Engineer: The target is an HTH cro/C1-type domain-containing protein: MNIKPIRNDDDLQAAFRRLEAIFQAEPGTPEADEMEVLVTLIEVYENRHYPIHPANPIDAIKFCMDQQGLTPRDLERYIGPSGRVSEVLNGKRGLSLSMIKRLHDGLRIPYESLLASA

The starting nanobody is: AVQLQASGGGFVQPGGSLRLSCAASGFISKLDAMGWFRQAPGKEREFVSYIVPGFSSAYYADSVKGRFTISRDNSKNTVYLQMNSLRAEDTATYYCAKWHPLALRRGREDYFYWGQGTQVTVSS

Where do they meet?

Analyst: Mainly along target helices, where hydrophobic F16, L19, M35, V39 and I42, with loop residue F23, lie among acidic E20, E36, E43 and E46. All three nanobody CDR loops take part. Numbering is sequential along each chain. Every structure and outcome here is a computer prediction, not a measurement.

Engineer: How does S29Y+Y50I+F55V+R105Y fare?

Analyst: Binder S29 hydrogen-bonds to target E46, Y50 touches target F23, F55 covers target F16, L19, E20 and F23, and R105 meets target A25 and M35. The combination is a predicted loss. No reliable pose emerges, and no single replacement can be blamed.

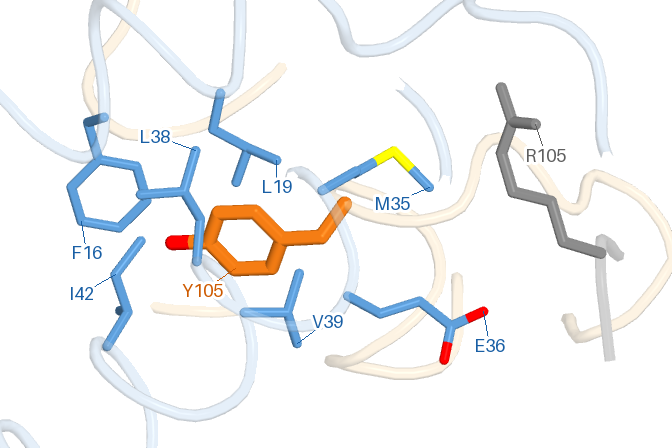
R105Y is overlaid on the baseline pose near target M35, E36 and V39, with the old side chain gray, the new orange and target residues blue. In every panel, a dashed line is a polar contact in that particular model; the description keeps to bonds found in a majority of the models.

Engineer: What about Y50L+F55Y+Y59H+L102K?

Analyst: Binder Y50 and F55 share target F23, Y59 hydrogen-bonds to target E20, and L102 rests against target M35, E36 and V39. This is a poorer predicted binder, with uncertain placement. Lysine may be unwelcome on L102's largely nonpolar patch, though the trial doesn't isolate it.

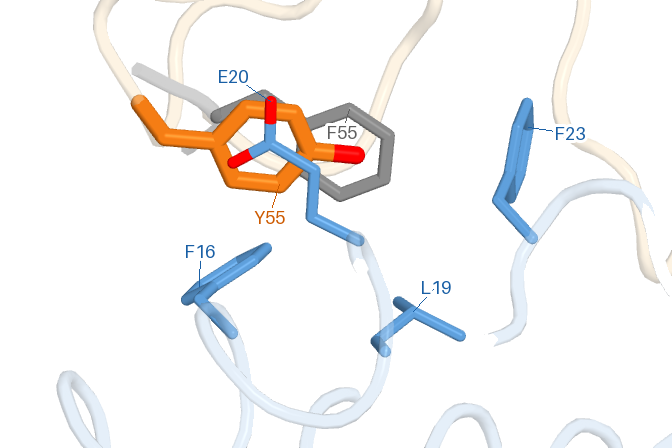
F55Y is overlaid beside target F16, L19, E20 and F23.

Engineer: And S29N alone?

Analyst: This CDR1 serine hydrogen-bonds to target E46. Predicted affinity is about the same. The pose shifts and asparagine only grazes E46, suggesting the bond is dispensable in this design.

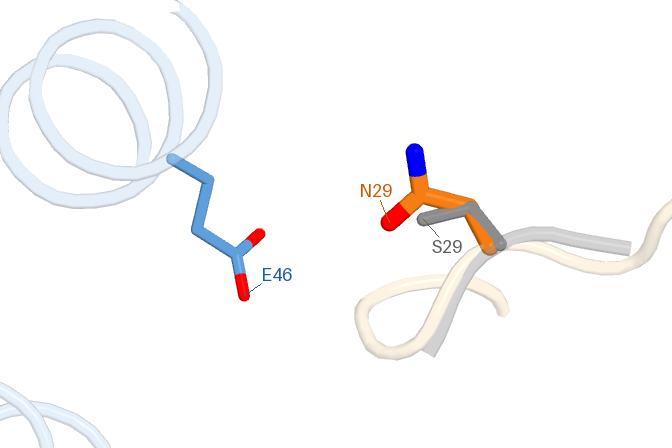
S29N is shown with target E46.

Engineer: What does F55V do by itself?

Analyst: The CDR2 phenylalanine lies against target F16, L19, E20 and F23. The modelled interface deteriorates, leaving no dependable pose. Valine probably cannot cover the surface that the broad aromatic ring does.

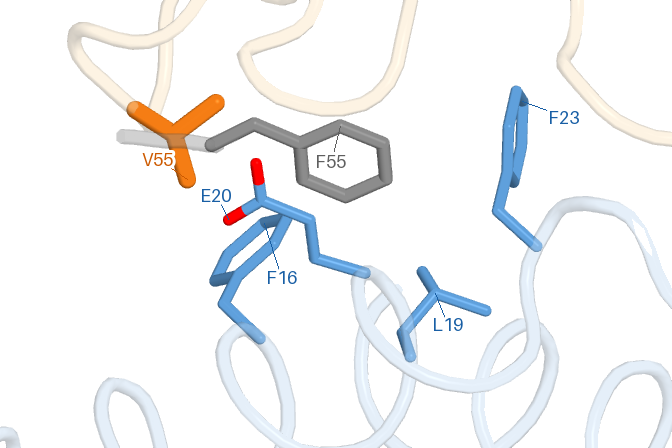
F55V is overlaid among target F16, L19, E20 and F23.

Engineer: How about L31K+F55Q+Y59K+L102K?

Analyst: Binder L31, in CDR1, nestles among target F16, V39, I42 and E43. F55 and L102 cover neighbouring hydrophobic surface, while Y59 bonds to target E20. The set is predicted to be damaging, and its placement is unresolved. Despite the target's nearby acids, polar side chains seem poor substitutes for this packing.

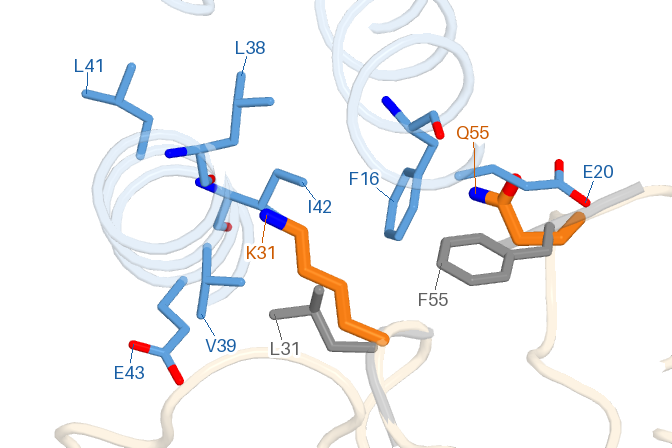
F55Q and L31K are overlaid near target F16, E20, V39, I42 and E43.

Engineer: What happens with P101V?

Analyst: This CDR3 proline contacts target F23 and V39. The replacement brings a large predicted gain and becomes the baseline. Valine itself only brushes F23, but binder Y59 now meets that ring, and framework Q3 and Q5 reach target F63 and Q67, respectively. Removing proline's backbone constraint may let the nanobody settle across more of the target.

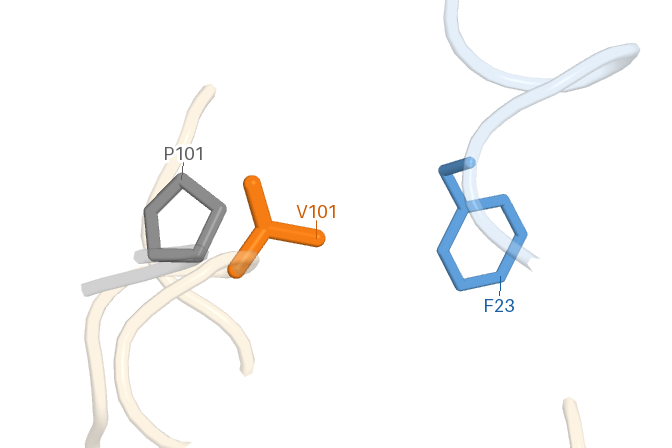
P101V is shown with target F23.

Engineer: From there, what does R105W do?

Analyst: The CDR3 arginine hydrogen-bonds to the backbone of target F23 and A25 and leans on M35. The modelled interface is about as good as before. Tryptophan keeps the A25 and M35 contacts and adds target P27 and A32, so extra packing need not bring a benefit.

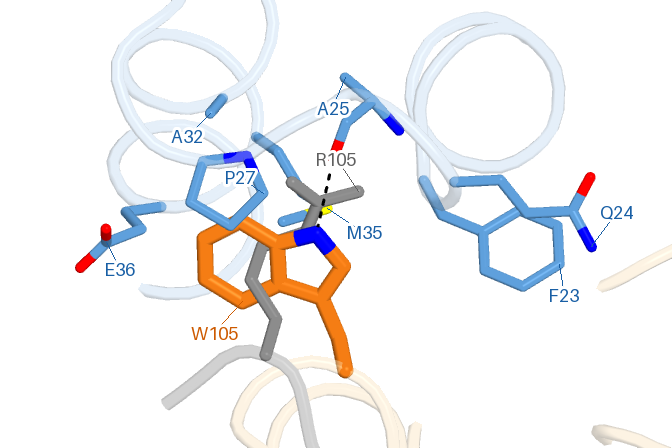
R105W appears beside target F23, A25, P27, A32 and M35.

Engineer: And its neighbour, R106G?

Analyst: Binder R106 forms a salt bridge with target E36. Glycine is predicted to be tolerated, leaving the baseline unchanged. It makes no lasting contact, while binder H100 gains one with target V39. The bridge may contribute little, or that packing may compensate.

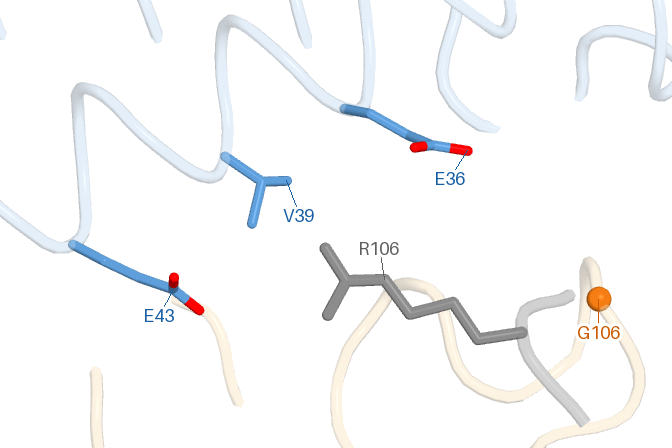
R106G is shown with target E36, V39 and E43.

Engineer: What comes of L31R+Y50F+F55L+L102W?

Analyst: Binder L31 and F55 both lean on target F16 and its surroundings, Y50 skims target F23, and L102 touches target M35 and V39. Predicted affinity is much lower, with no credible pose. Burying a charge, losing an aromatic ring and crowding the interface are all possible causes.

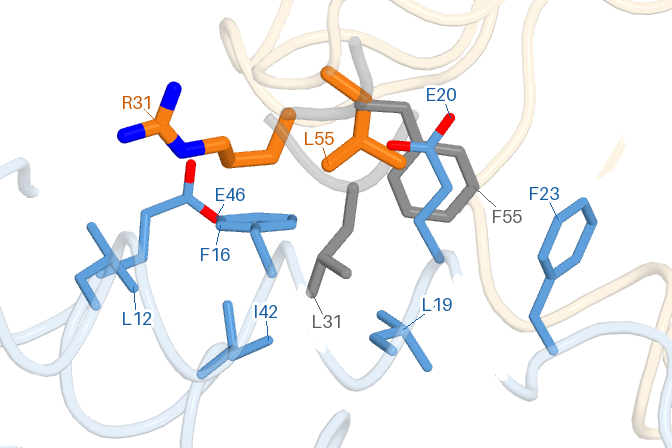
L31R and F55L are overlaid near target F16, L19, F23, I42 and E46.

Engineer: How does R105K compare?

Analyst: Arginine holds the target backbone at F23 and A25 and touches M35. Predicted binding is essentially level. Lysine retains A25 and M35 and adds target Q24, apparently doing much the same job. Arginine stays.

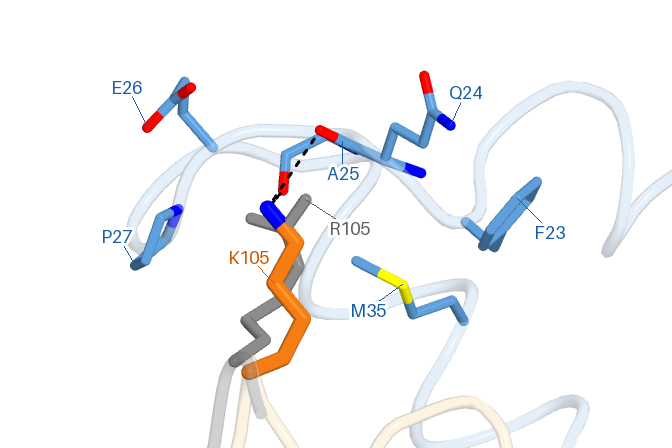
R105K appears with target F23, Q24, A25 and M35.

Engineer: What about P53W?

Analyst: This CDR2 proline has no persistent target contact. The modelled interface improves, and P53W joins the baseline. Tryptophan makes no persistent contact either, and binder Y59 loses its hydrogen bond to target E20. The contacts don't explain the gain, though altered loop shape is a possibility.

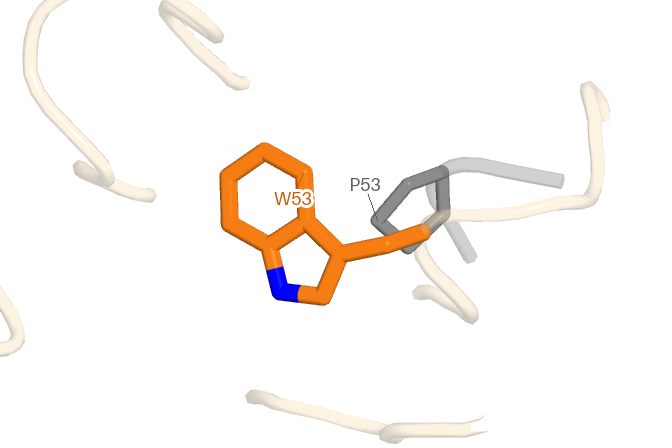
P53W is shown with no target residue close enough to draw.

Engineer: And K30R+S56E+Y59I+R105I?

Analyst: Binder K30 touches target F16, S56 bonds to target E20, Y59 meets target F23 and Q24, and R105 engages target A25 and M35. Predicted affinity hardly moves, so the baseline stands.

Binder R30 and E56 form salt bridges with target E46 and R17, respectively. Both isoleucines and binder L104 contact target F23, and V101 reaches target V39. However, binder S29 and S57 lose hydrogen bonds, and framework A23 leaves target Q67. These changes may cancel out.

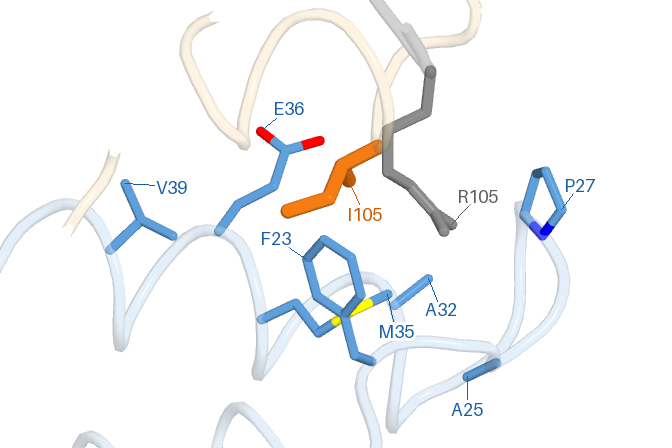
R105I is shown near target F23, A25 and M35.

Engineer: What does S56E do alone?

Analyst: This CDR2 serine bonds to target E20 through both backbone and side chain. The replacement is predicted to be neutral and isn't kept. Glutamate retains only the backbone bond, with no bridge to target R17, so the serine hydroxyl appears unnecessary.

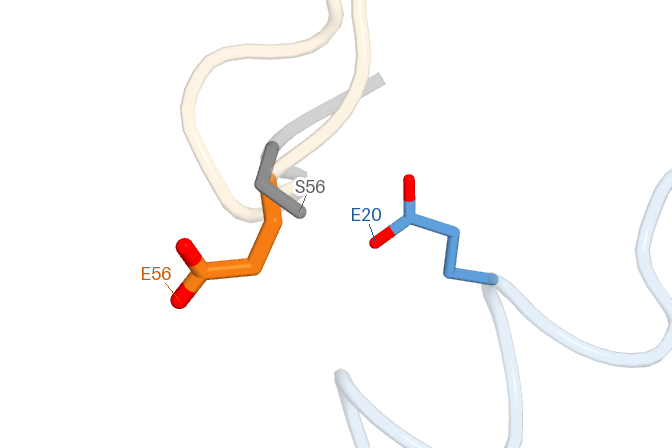
S56E appears beside target E20.

Engineer: How about A58G?

Analyst: Binder A58, also in CDR2, makes no stable target contact. There is no appreciable predicted gain or loss. Glycine stays clear of the target too, while binder S56 and S57 each lose a hydrogen bond to target E20, apparently at little cost.

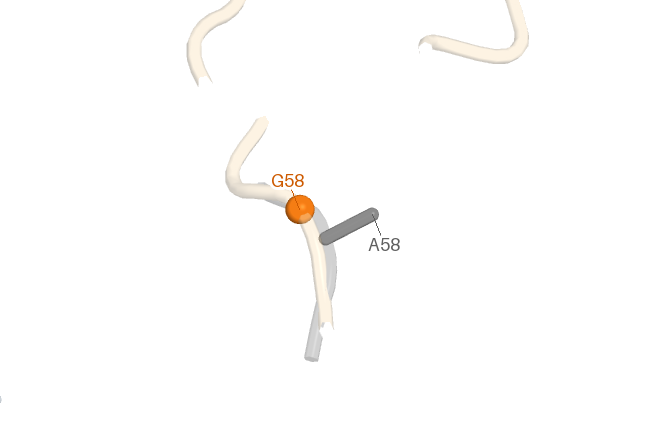
A58G is shown with no target residue in drawing range.

Engineer: And L104M?

Analyst: In the baseline, this CDR3 leucine doesn't consistently touch the target. The variant is a comparable predicted binder and isn't carried forward. Methionine likewise finds no partner, which may explain the indifference, although binder S29 loses its bond to target E46.

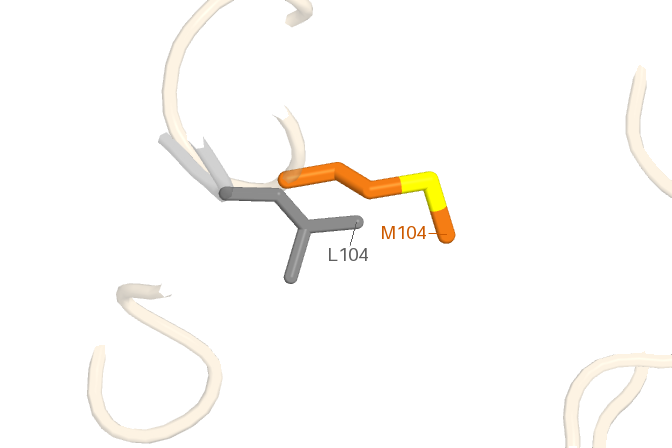
L104M appears without any nearby target residue.

Engineer: What happens with S56E+W99A+R105P+R108L?

Analyst: Binder S56 bonds to target E20, and R105 meets target A25 and M35. W99 and R108, in CDR3, lack steady contacts. The set is predicted to be advantageous and becomes the baseline.

Binder E56 bridges to target R17, P105 rests on target F23, and Y59 regains its bond to target E20. Binder H100 trades its bond with target E43 for packing against V39, while R106 exchanges target E36 for the backbone of F23. This suggests a reseated CDR3, but no replacement earns individual credit, and S56E alone is neutral.

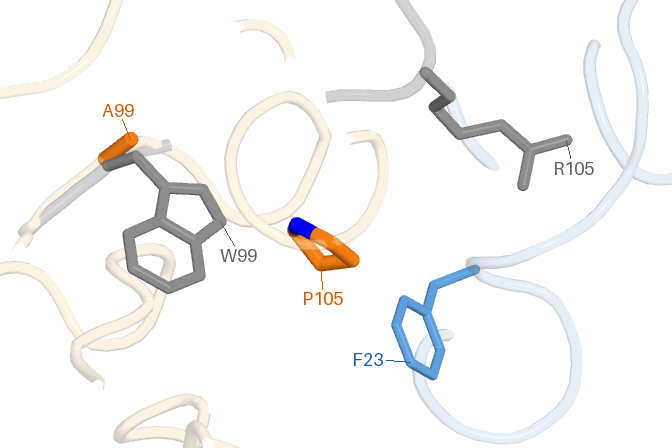
R105P and W99A are shown with target F23.

Engineer: What does S29N do on this baseline?

Analyst: Serine again hydrogen-bonds to target E46. This time predicted affinity is lower, so serine stays. Asparagine scarcely reaches E46, and the pose shifts. Binder Y59 gains packing against target E20, but framework A1, Q3 and Q5 lose target E112, P110 and Q67, respectively. Since other trials shed the E46 bond without penalty, the displaced framework is the likelier cause.

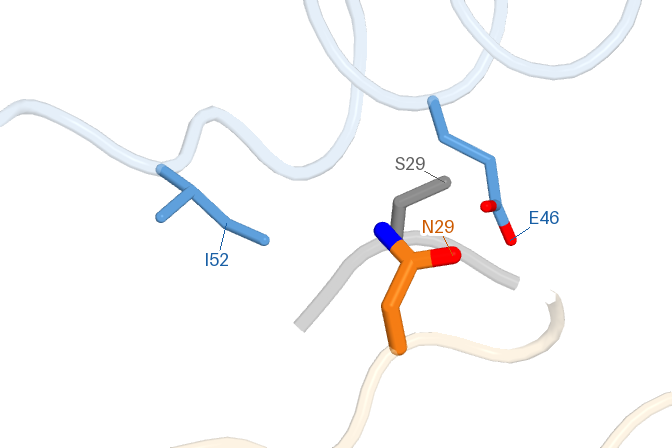
S29N appears with target E46 and I52.

Engineer: And F55S+S57G+Y59F+R106S?

Analyst: Binder F55 covers the target patch around F16 and F23, S57 and Y59 bond to target E20, and R106 holds the target backbone at F23 and A25. The result is a large predicted loss, without a trustworthy pose. Losing the F55 ring plausibly contributes, as with F55V, and removing hydrogen-bonding groups may compound it.

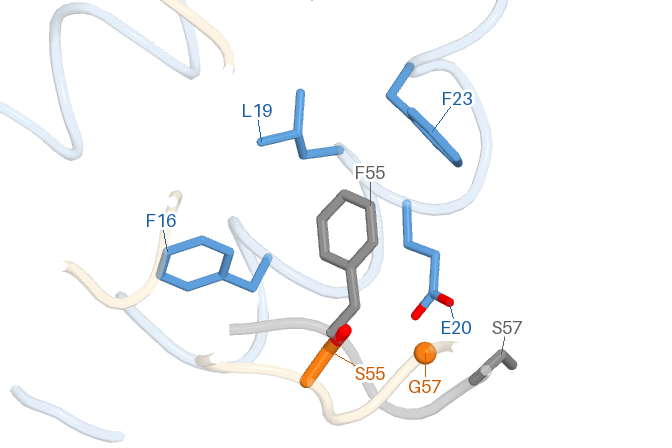
F55S and S57G are overlaid near target F16, L19, E20 and F23.

Engineer: Which design comes out best overall?

Analyst: The one carrying P53W+S56E+W99A+P101V+R105P+R108L: AVQLQASGGGFVQPGGSLRLSCAASGFISKLDAMGWFRQAPGKEREFVSYIVWGFESAYYADSVKGRFTISRDNSKNTVYLQMNSLRAEDTATYYCAKAHVLALPRGLEDYFYWGQGTQVTVSS

It is a far better predicted binder than the start, with moderate confidence in its modelled interface.

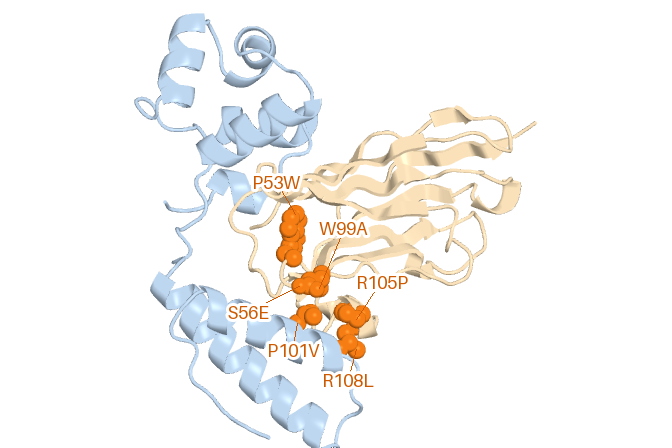
The final complex shows the target in pale blue and the binder in pale orange, with side chains that differ from the start as orange spheres.

Engineer: So what does this target want from a binder?

Analyst: The predictions favor a hydrophobic centre: aromatic F55 against target F16, L19 and F23, L31 against target F16, V39 and I42, and L102 against target M35 and V39. Every trial replacing any of these fares worse, but all include a replacement at F55, so the case for the leucines rests on their contacts.

Around that centre, the favored design places small, polar S29 by target E46, acidic E56 by target R17, and hydroxyl-bearing S57 and Y59 by target E20. Its framework lies against target F63 and Q67. Valine at binder position 101 and tryptophan at 53 are favored over proline despite little direct contact, whereas position 105 accepts varied side chains.

The predictions argue against shrinking F55 and, less directly, against putting charges into the hydrophobic centre. They also caution that a replacement tolerated on one baseline, such as S29N, can be damaging on another.